Antibody mutants against an antibiotic biosynthesis monooxygenase

The site on this antibiotic biosynthesis monooxygenase is largely helical and mixes glutamates, arginines and histidines with small patches of nonpolar surface. An antibody has to accommodate both signs of charge in a small area while paying for the water it strips from polar groups.

Target sequence: MIGRHWRGLAYRERADAYQEHLERHTLPQLRSIPGHRGAYVLRREQRDEVEFVVLTLWDSLEAVRLFAGDEYETAVVPAEARELLLTFDEKVVHYQVAIEQSPALRG

Starting antibody Fv, heavy and light variable domains: VH: EVQLQQSGAELVRAGSSVKMSCKASGYDFTRGSMNWVKQRPGQGLEWIGYIIPRDDDTKYNEKFKGKTTLTVDKSSSTAYMQLRSLTSEDSAVYFCARYYFEKPSDDTEYWGQGTTLTVSS VL: DIQMTQTTSSLSASLGDRVTISCRASQDIFKYLNWYQQKPDGTVKLLIYYASKLQSGVPSRFSGSGSGTDYSLTISNLEQEDIATYFCQQTFRFPDTFGGGTKLEIK

A model of the two together, with the target as the first chain:
């Protein structure tokens, strides 16, 4: 299993709009791709900006290529999202998932 | 070519249920999402929800939760929408609509021809 | 839910005219706005996405503009085939919502 790590910063006043972009556009798109296994959108408030970490989980690098193309180390940031972000990783980092531990989920 | 063929017009009695279909061709049905849209004269267009054929996951507009059930049959590349407890408010044209993801920036959308539902009292 | 308003329900214009159709959102939608054309036979096509981006295959006489809560569709050099109803849609936040439509007729 592959973890694809991306980081970006948004101005405080645009952070909620960027989170909406992820929820309305990015995450639904990812769910339709074979080999996509899940995503975490992590958010940390800072003084004048909000940091986002998006960790997406994939069966393999081939599955990542269905999303990101052959240049899969380049971040996929649509023009619409770029307008909401102050700065962001132009390159993403891929990790081998060495250990996955999750408690049973109760609703 | 991508094509969404919807089932024919329906005339049904209030209180009953109806199930309409949207048959897809010309693309890999397991990729992307299938959206459903209601159009009433004077009410405009309303987004009902979507289903992702790959894993049967759904998202509904809260207004239509309990009224609608979205399903797919991957073997026939067909999406279905069931409406229950029909009233005159359900009389409308219903569209299926799909956009195809080759890459994140692919914005191509395709719409079916619509299915007219008339609910009689 | 985000309410979308098209205050003009119908418009008459002559061939070759320039027409502008307005759409207002109940809150900032960060240019996540689409324009659709519905022909008299019921056929629906996407014209404009992200407020101003022209969908592939759509004639360049169609253009979109706006930001915040106020958006417009402009058709220059009106042609007979442009007889249709035009809808705006916000795609910023679920549920997606549509304007009431503006019917365009040729004099």
């Amino acid at each position: 299993m592959i973890g694809r790590h991306w980081r970006g910063l948004a101005y405080r006043e645009r952070a909620d709009a960027y989170q909406e972009h992820l929820e309305r556009h990015t995450l639904p798109q990812l769910r339709s791709i074979p080999g996509h296994r899940g995503a975490y959108v992590l958010r940390r408030e800072q003084r004048d900006e909000v940091e986002f970490v998006v960790l997406t989980l994939w069966d393999s690098l081939e599955a990542v290529r269905l999303f990101a193309g052959d240049e899969y180390e380049t971040a996929v940031v649509p023009a619409e999202a770029r307008e909401l972000l102050l700065t962001f990783d132009e390159k993403v980092v891929h990790y081998q998932v060495a250990i996955e531990q999750s408690p049973a989920l109760r609703g | 070519e991508v094509q969404l063929q919807q089932s024919g017009a329906e005339l049904v009695r209030a209180g009953s249920s109806v199930k309409m279909s949207c048959k897809a061709s010309g693309y890999d049905f397991t990729r992307g999402s299938m959206n459903w849209v209601k159009q009433r004269p004077g009410q405009g267009l309303e987004w009902i929800g979507y289903i992702i054929p790959r894993d049967d996951d759904t998202k509904y507009n809260e207004k239509f939760k309990g009224k609608t059930t979205l399903t797919v049959d991957k073997s026939s590349s067909t999406a279905y929408m069931q409406l229950r407890s029909l009233t005159s408010e359900d009389s409308a044209v219903y569209f299926c609509a799909r956009y195809y993801f080759e890459k994140p920036s692919d914005d191509t959308e395709y719409w079916g021809q619509g299915t007219t539902l008339t609910v009689s009292s | 839910d985000i309410q979308m308003t098209q205050t003009t329900s119908s418009l008459s214009a002559s061939l070759g005219d320039r027409v502008t159709i307005s759409c207002r959102a109940s809150q900032d939608i960060f240019k996540y706005l689409n324009w659709y054309q519905q022909k008299p036979d019921g056929t629906v096509k996407l014209l404009i996405y992200y407020a101003s981006k022209l969908q592939s295959g759509v004639p360049s006489r169609f253009s979109g503009s706006g930001s915040g809560t106020d958006y417009s569709l402009t058709i220059s050099n009106l042609e007979q085939e442009d007889i249709a109803t035009y809808f705006c849609q916000q795609t910023f936040r679920f549920p997606d919502t549509f304007g009431g439509g503006t019917k365009l007729e040729i004099k």

Numbering runs sequentially along each chain. Antibody residues are labelled heavy or light, and all others belong to the target. Nothing here has been made or tested, so every structure and binding effect is a prediction. The starting design is the current lead until a mutant outranks it.

The first mutant has leucine in place of heavy Glu102, which has no steady contact, and histidine in place of light Arg93, which lies against Glu20. Predicted affinity goes down. The leucine reaches Gln29 and the histidine hydrogen-bonds to Glu20. Giving up a positive charge beside that acid may be the cost, but the two mutations cannot be separated.

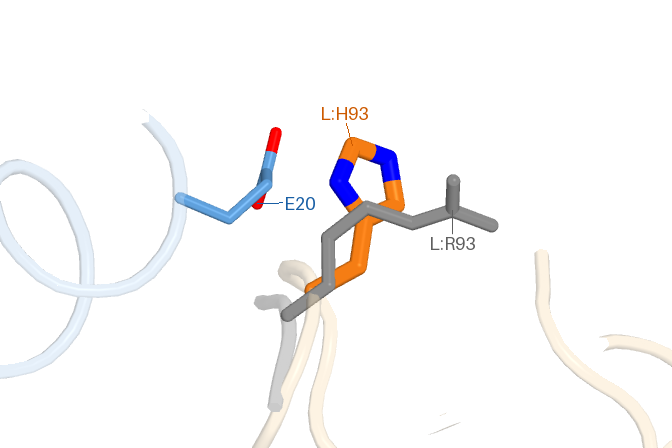
Histidine in place of light Arg93 near Glu20, with the old side chain gray, the new one orange and target residues blue. The close-ups each come from a single predicted structure, whose polar contacts are dashed; the text counts only contacts that most of the models share.

Next come isoleucine in place of heavy Tyr50, which grazes Pro28, and lysine in place of light Phe92, which rests on Ala17 and Glu20. This mutant probably binds far worse. The model cannot place it reliably, so no contacts explain the loss.

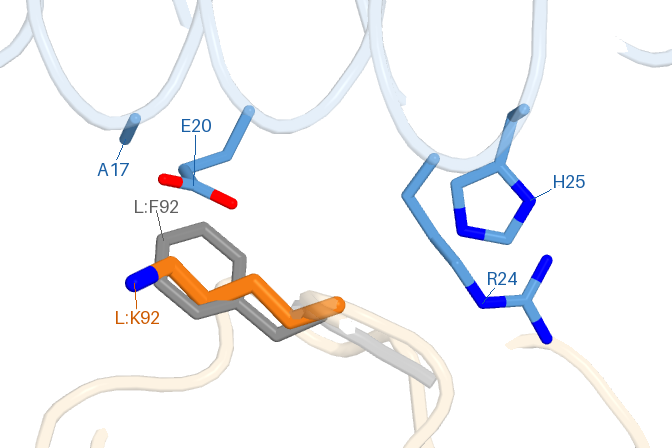
Lysine in place of light Phe92, laid onto the earlier pose, with Ala17, Glu20, Arg24 and His25.

Asparagine goes in place of heavy Arg54, which hydrogen-bonds to the Arg31 backbone and leans on Ile33 and Pro34. Predicted binding is enhanced, and this mutant becomes the current lead. The asparagine bonds to the backbones of both Arg31 and Ile33 and touches Ser32, while heavy Ile52 gains Pro28. A short amide plausibly suits the exposed backbone at this helix end, and it removes a positive charge near Arg31.

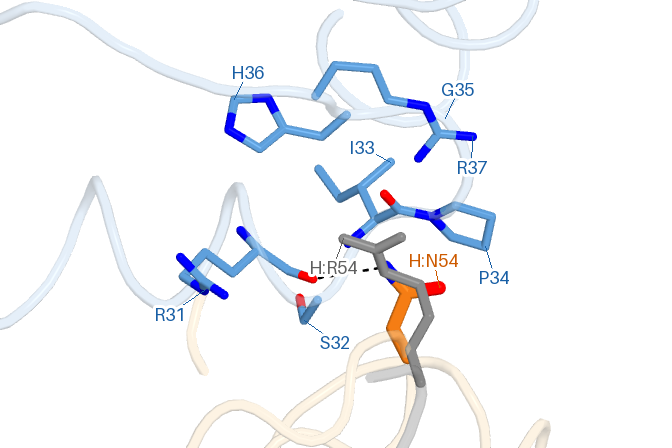
Asparagine in place of heavy Arg54, beside the target stretch from Arg31 to Arg37.

Phenylalanine in place of light Tyr32 is paired with asparagine in place of light Arg93. The tyrosine hydrogen-bonds to His21 and sits against His21, His25 and Glu80; the arginine now has a salt bridge to Glu20. Computed binding falls far below the current lead. No trustworthy pose emerges, and the missing hydroxyl, the missing charge or both could be responsible.

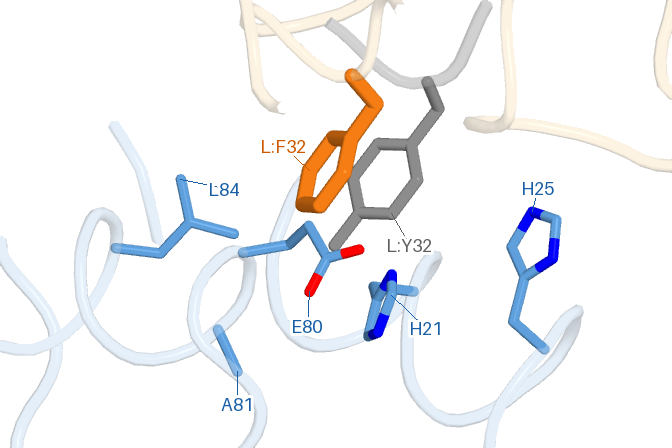
Phenylalanine in place of light Tyr32, with His21, His25, Glu80, Ala81 and Leu84.

Aspartate goes in place of heavy Glu102, which in the current lead touches Gln29. Per the model, affinity hardly changes, and the glutamate stays. The shorter acid has no steady contact and heavy Tyr50 leaves Pro28, suggesting that both contacts are peripheral.

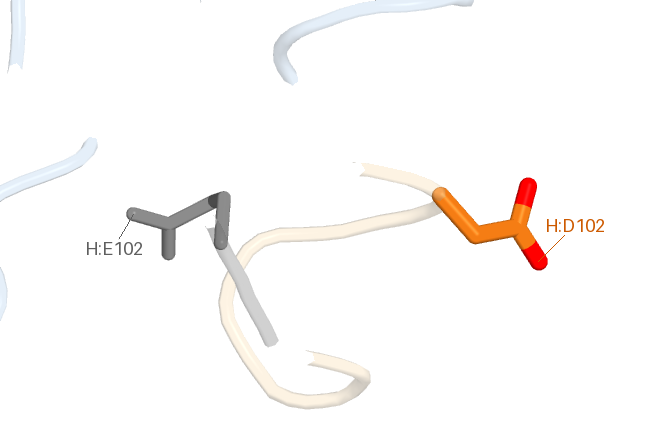
Aspartate in place of heavy Glu102, the old binder laid onto the new pose, with no target residue near enough to draw.

Glutamine goes in place of heavy Ile52, which covers Pro28, Arg31 and Ser32. The mutant is expected to bind worse and is dropped. Glutamine bonds to the Pro28 backbone but gives up the packing, while heavy Tyr50 loses Pro28 and heavy Asn54 loses Ile33. One hydrogen bond apparently cannot replace a fitted nonpolar surface.

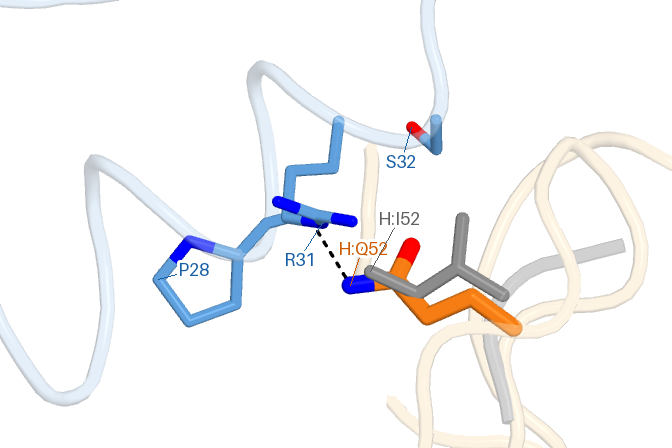
Glutamine in place of heavy Ile52, with Pro28, Arg31 and Ser32.

Lysine goes in place of heavy Asp55, a salt-bridge partner of Arg31. Predicted affinity drops. The lysine finds the backbones of Arg31 and His36, and heavy Tyr50 bonds to Arg31, but heavy Tyr50 and Ile52 leave Pro28 and heavy Asn54 loses its Arg31 bond. Turning an attraction into a repulsion likely outweighs the new bonds.

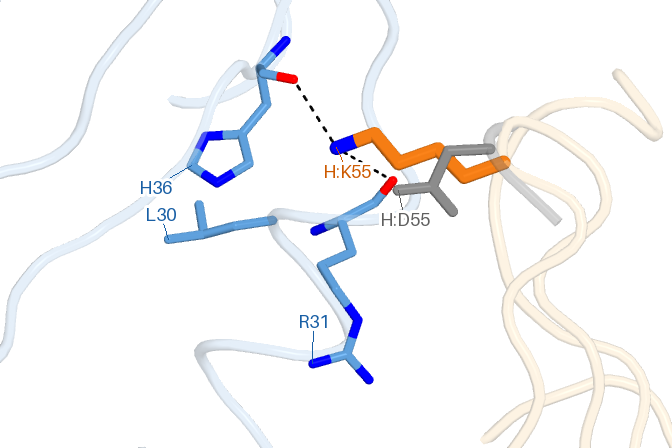
Lysine in place of heavy Asp55, with Leu30, Arg31 and His36.

Threonine goes in place of light Tyr32, the ring against His21, His25 and Glu80. This mutant probably binds much more weakly. Only the His25 contact survives at this position, and heavy Asn54 loses its Ile33 bond. Threonine has a hydroxyl too, but presumably lacks the reach to bond to His21 and the bulk to fill the space.

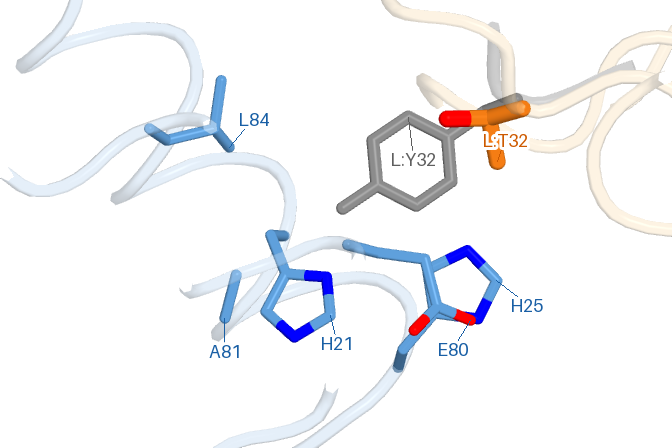
Threonine in place of light Tyr32, with His21, His25, Glu80, Ala81 and Leu84.

The next mutant has glutamine in place of heavy Phe101, which lies on Pro28 and Gln29, and glutamate in place of light Asp96, which pairs with Arg24. Modelled binding is greatly diminished. The glutamate keeps the salt bridge, whereas the glutamine holds no steady contact. The lost ring is the likelier cause, though neither mutation is tried alone.

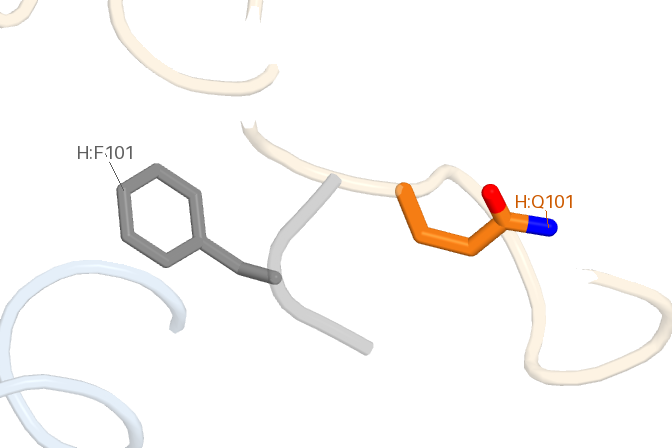
Glutamine in place of heavy Phe101, the old binder laid onto the new pose, with no target residue near enough to draw.

Asparagine in place of heavy Asp55 comes with isoleucine in place of light Phe92, altering partners of Arg31 and of Ala17 and Glu20, respectively. Predicted binding is down against the current lead. The asparagine only brushes Arg31 and the isoleucine keeps only Glu20; light Tyr32 gains Leu84 and heavy Asn54 loses Ile33. The lost salt bridge and smaller nonpolar face may both contribute.

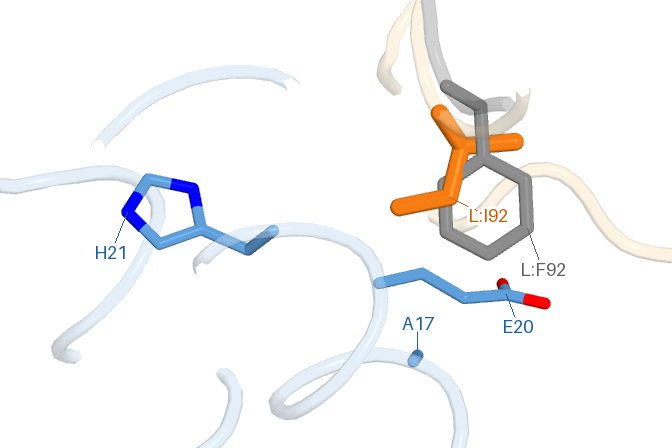
Isoleucine in place of light Phe92, with Ala17, Glu20 and His21.

Leucine goes in place of heavy Ile52, which spans Pro28, Arg31 and Ser32, and arginine returns in place of heavy Asn54, which bonds to the Arg31 and Ile33 backbones. Per the model, affinity falls sharply. Leucine touches only Arg31, and arginine bonds to the Ser32 backbone while lying on Ile33 and Pro34. The reversal probably explains some of the loss, and leucine's different branching may add to it.

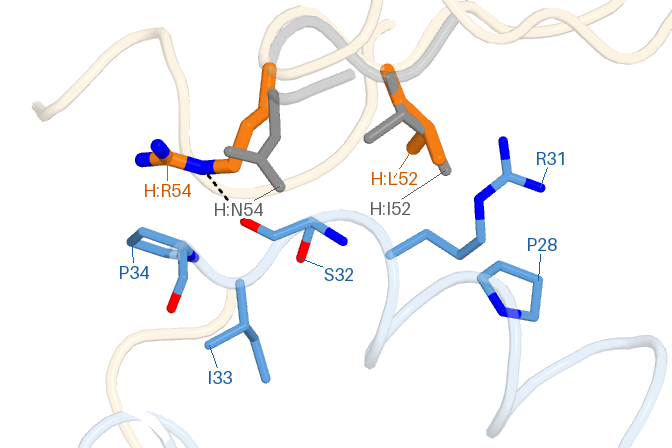
Arginine in place of heavy Asn54 and leucine in place of heavy Ile52, with Pro28 and Arg31 to Pro34.

Asparagine goes in place of both light Lys53, salt-bridged to Glu80, and light Phe92, on Ala17 and Glu20. The mutant is set aside as a weaker predicted binder. Light Asn53 makes no steady contact, and light Asn92 trades packing for a hydrogen bond to Glu20. Either could be costly, although every mutant lacking this phenylalanine is predicted to lose ground.

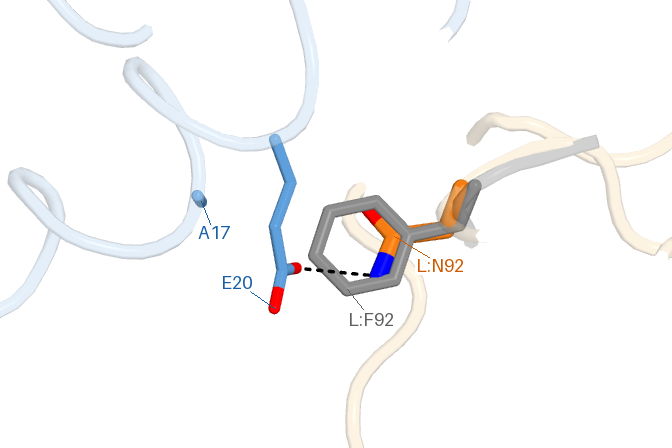
Asparagine in place of light Phe92, with Ala17 and Glu20.

Glutamate in place of heavy Tyr99, which has no steady contact, accompanies asparagine in place of light Thr91, whose backbone bonds to His25. Predicted affinity goes up, and both mutations enter the current lead. The glutamate joins light Asp96 in pairing with Arg24, the asparagine keeps the backbone bond and adds packing on His25, and heavy Asp55 settles against Arg31. Either the added salt bridge or the closer fit could supply the gain.

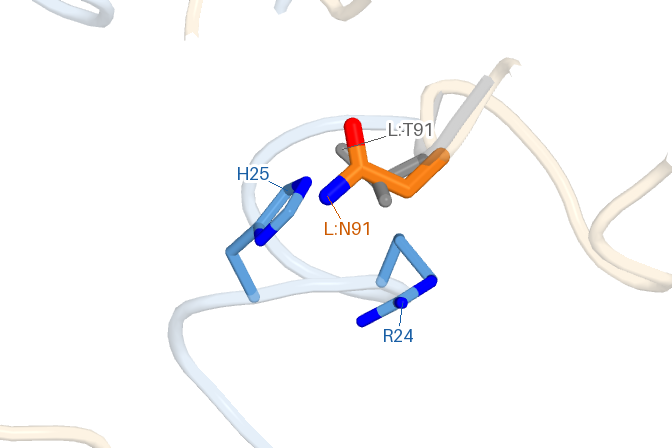
Asparagine in place of light Thr91, with Arg24 and His25.

Lysine goes in place of light Tyr50, which lies across Glu80 and Glu83 and hydrogen-bonds to the latter. This mutant probably binds far worse. Lysine forms a salt bridge with Glu80 but abandons Glu83, while light Asn91 gains Arg24. Even beside two acids, a broad ring with a hydroxyl seems worth more than a flexible positive charge.

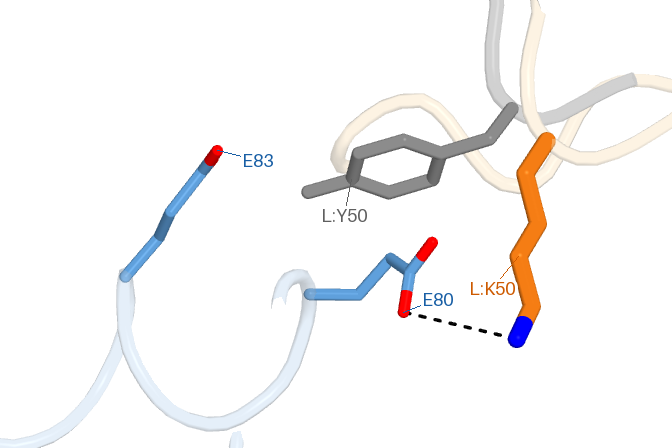
Lysine in place of light Tyr50, with Glu80 and Glu83.

Phenylalanine goes in place of light Arg93, which both touches and salt-bridges Glu20. Computed binding is strongly diminished. The ring still touches Glu20 but cannot balance its charge. Heavy Glu99 also loses Arg24 and light Asn91 loses its His25 packing, and new contacts from light Asn91 to Arg24 and light Phe92 to His21 apparently do not compensate.

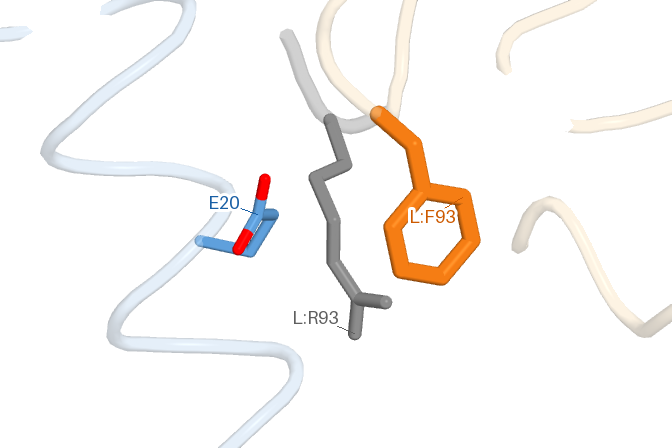
Phenylalanine in place of light Arg93, with Glu20.

Aspartate goes in place of light Asn91, which holds His25, and lysine in place of light Arg93, the partner of Glu20. Predicted binding is about level, and the current lead stands. Aspartate keeps both interactions with His25, and lysine touches Glu20 without a salt bridge. A nearby positive charge may be enough, unless the two mutations offset each other.

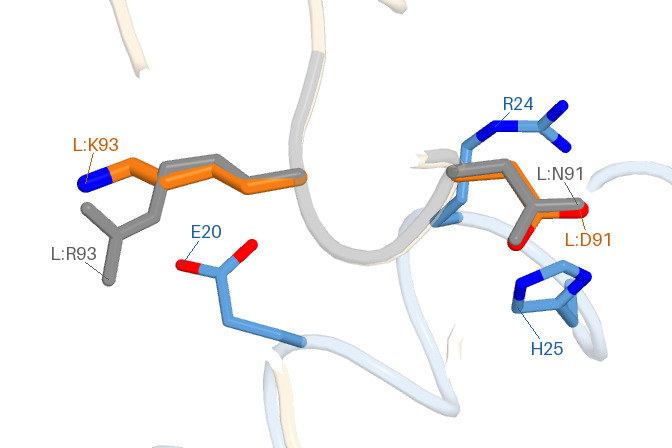
Aspartate in place of light Asn91 and lysine in place of light Arg93, with Glu20, Arg24 and His25.

Leucine goes in place of light Phe30, which spans Ala17 and Leu84. Per the model, affinity drops steeply. Leucine reaches only Ala17, and light Lys31 loses its salt bridge to Glu83. The larger ring probably bridges the two helices and steadies its own loop.

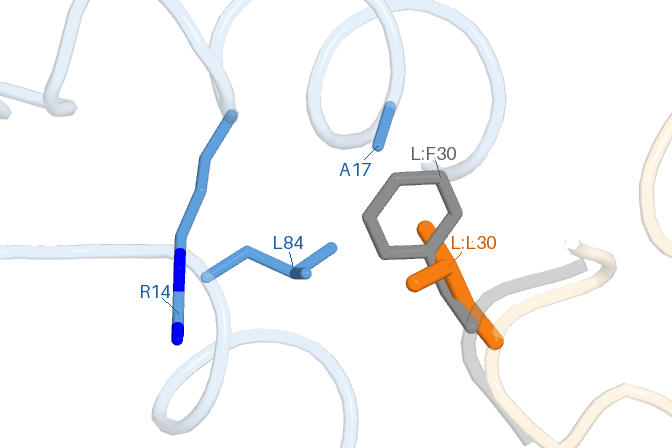
Leucine in place of light Phe30, with Arg14, Ala17 and Leu84.

The best design has asparagine in place of heavy Arg54, glutamate in place of heavy Tyr99 and asparagine in place of light Thr91. It is predicted to bind far better than the start, with a confidently modelled interface.

Final design: VH: EVQLQQSGAELVRAGSSVKMSCKASGYDFTRGSMNWVKQRPGQGLEWIGYIIPNDDDTKYNEKFKGKTTLTVDKSSSTAYMQLRSLTSEDSAVYFCAREYFEKPSDDTEYWGQGTTLTVSS VL: DIQMTQTTSSLSASLGDRVTISCRASQDIFKYLNWYQQKPDGTVKLLIYYASKLQSGVPSRFSGSGSGTDYSLTISNLEQEDIATYFCQQNFRFPDTFGGGTKLEIK

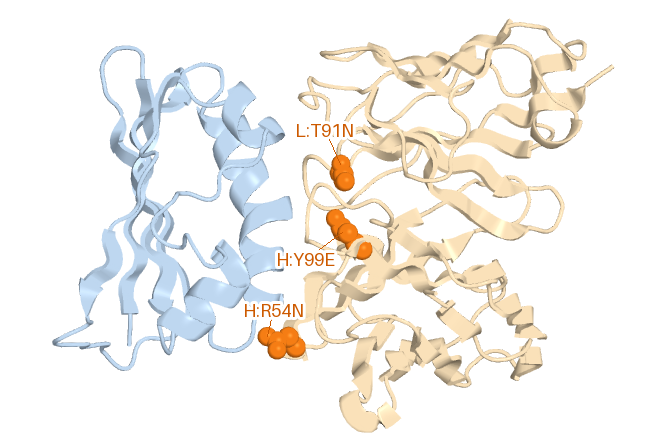
The final complex, target pale blue and antibody pale orange, with side chains that differ from the start as orange spheres.

On the light chain, the predictions favor aromatic rings: Phe30 across target Ala17 and Leu84, Tyr32 against the target's histidines, and Tyr50 over target Glu80 and Glu83. Light Phe92 also looks worth keeping, though it is only changed alongside other residues. Light position 93 appears to want a positive charge facing Glu20, and light position 91 accepts asparagine or aspartate against His25.

On the heavy chain, they favor Ile52 and probably Phe101 around target Pro28, and a short amide at position 54 against the Arg31 backbone. Acids suit the target's arginines, with heavy Asp55 and Asp57 at Arg31, and heavy Glu99 and light Asp96 at Arg24. The model argues against shrinking the interface rings, placing positive charge beside Arg31, or trading broad packing for a single hydrogen bond or salt bridge.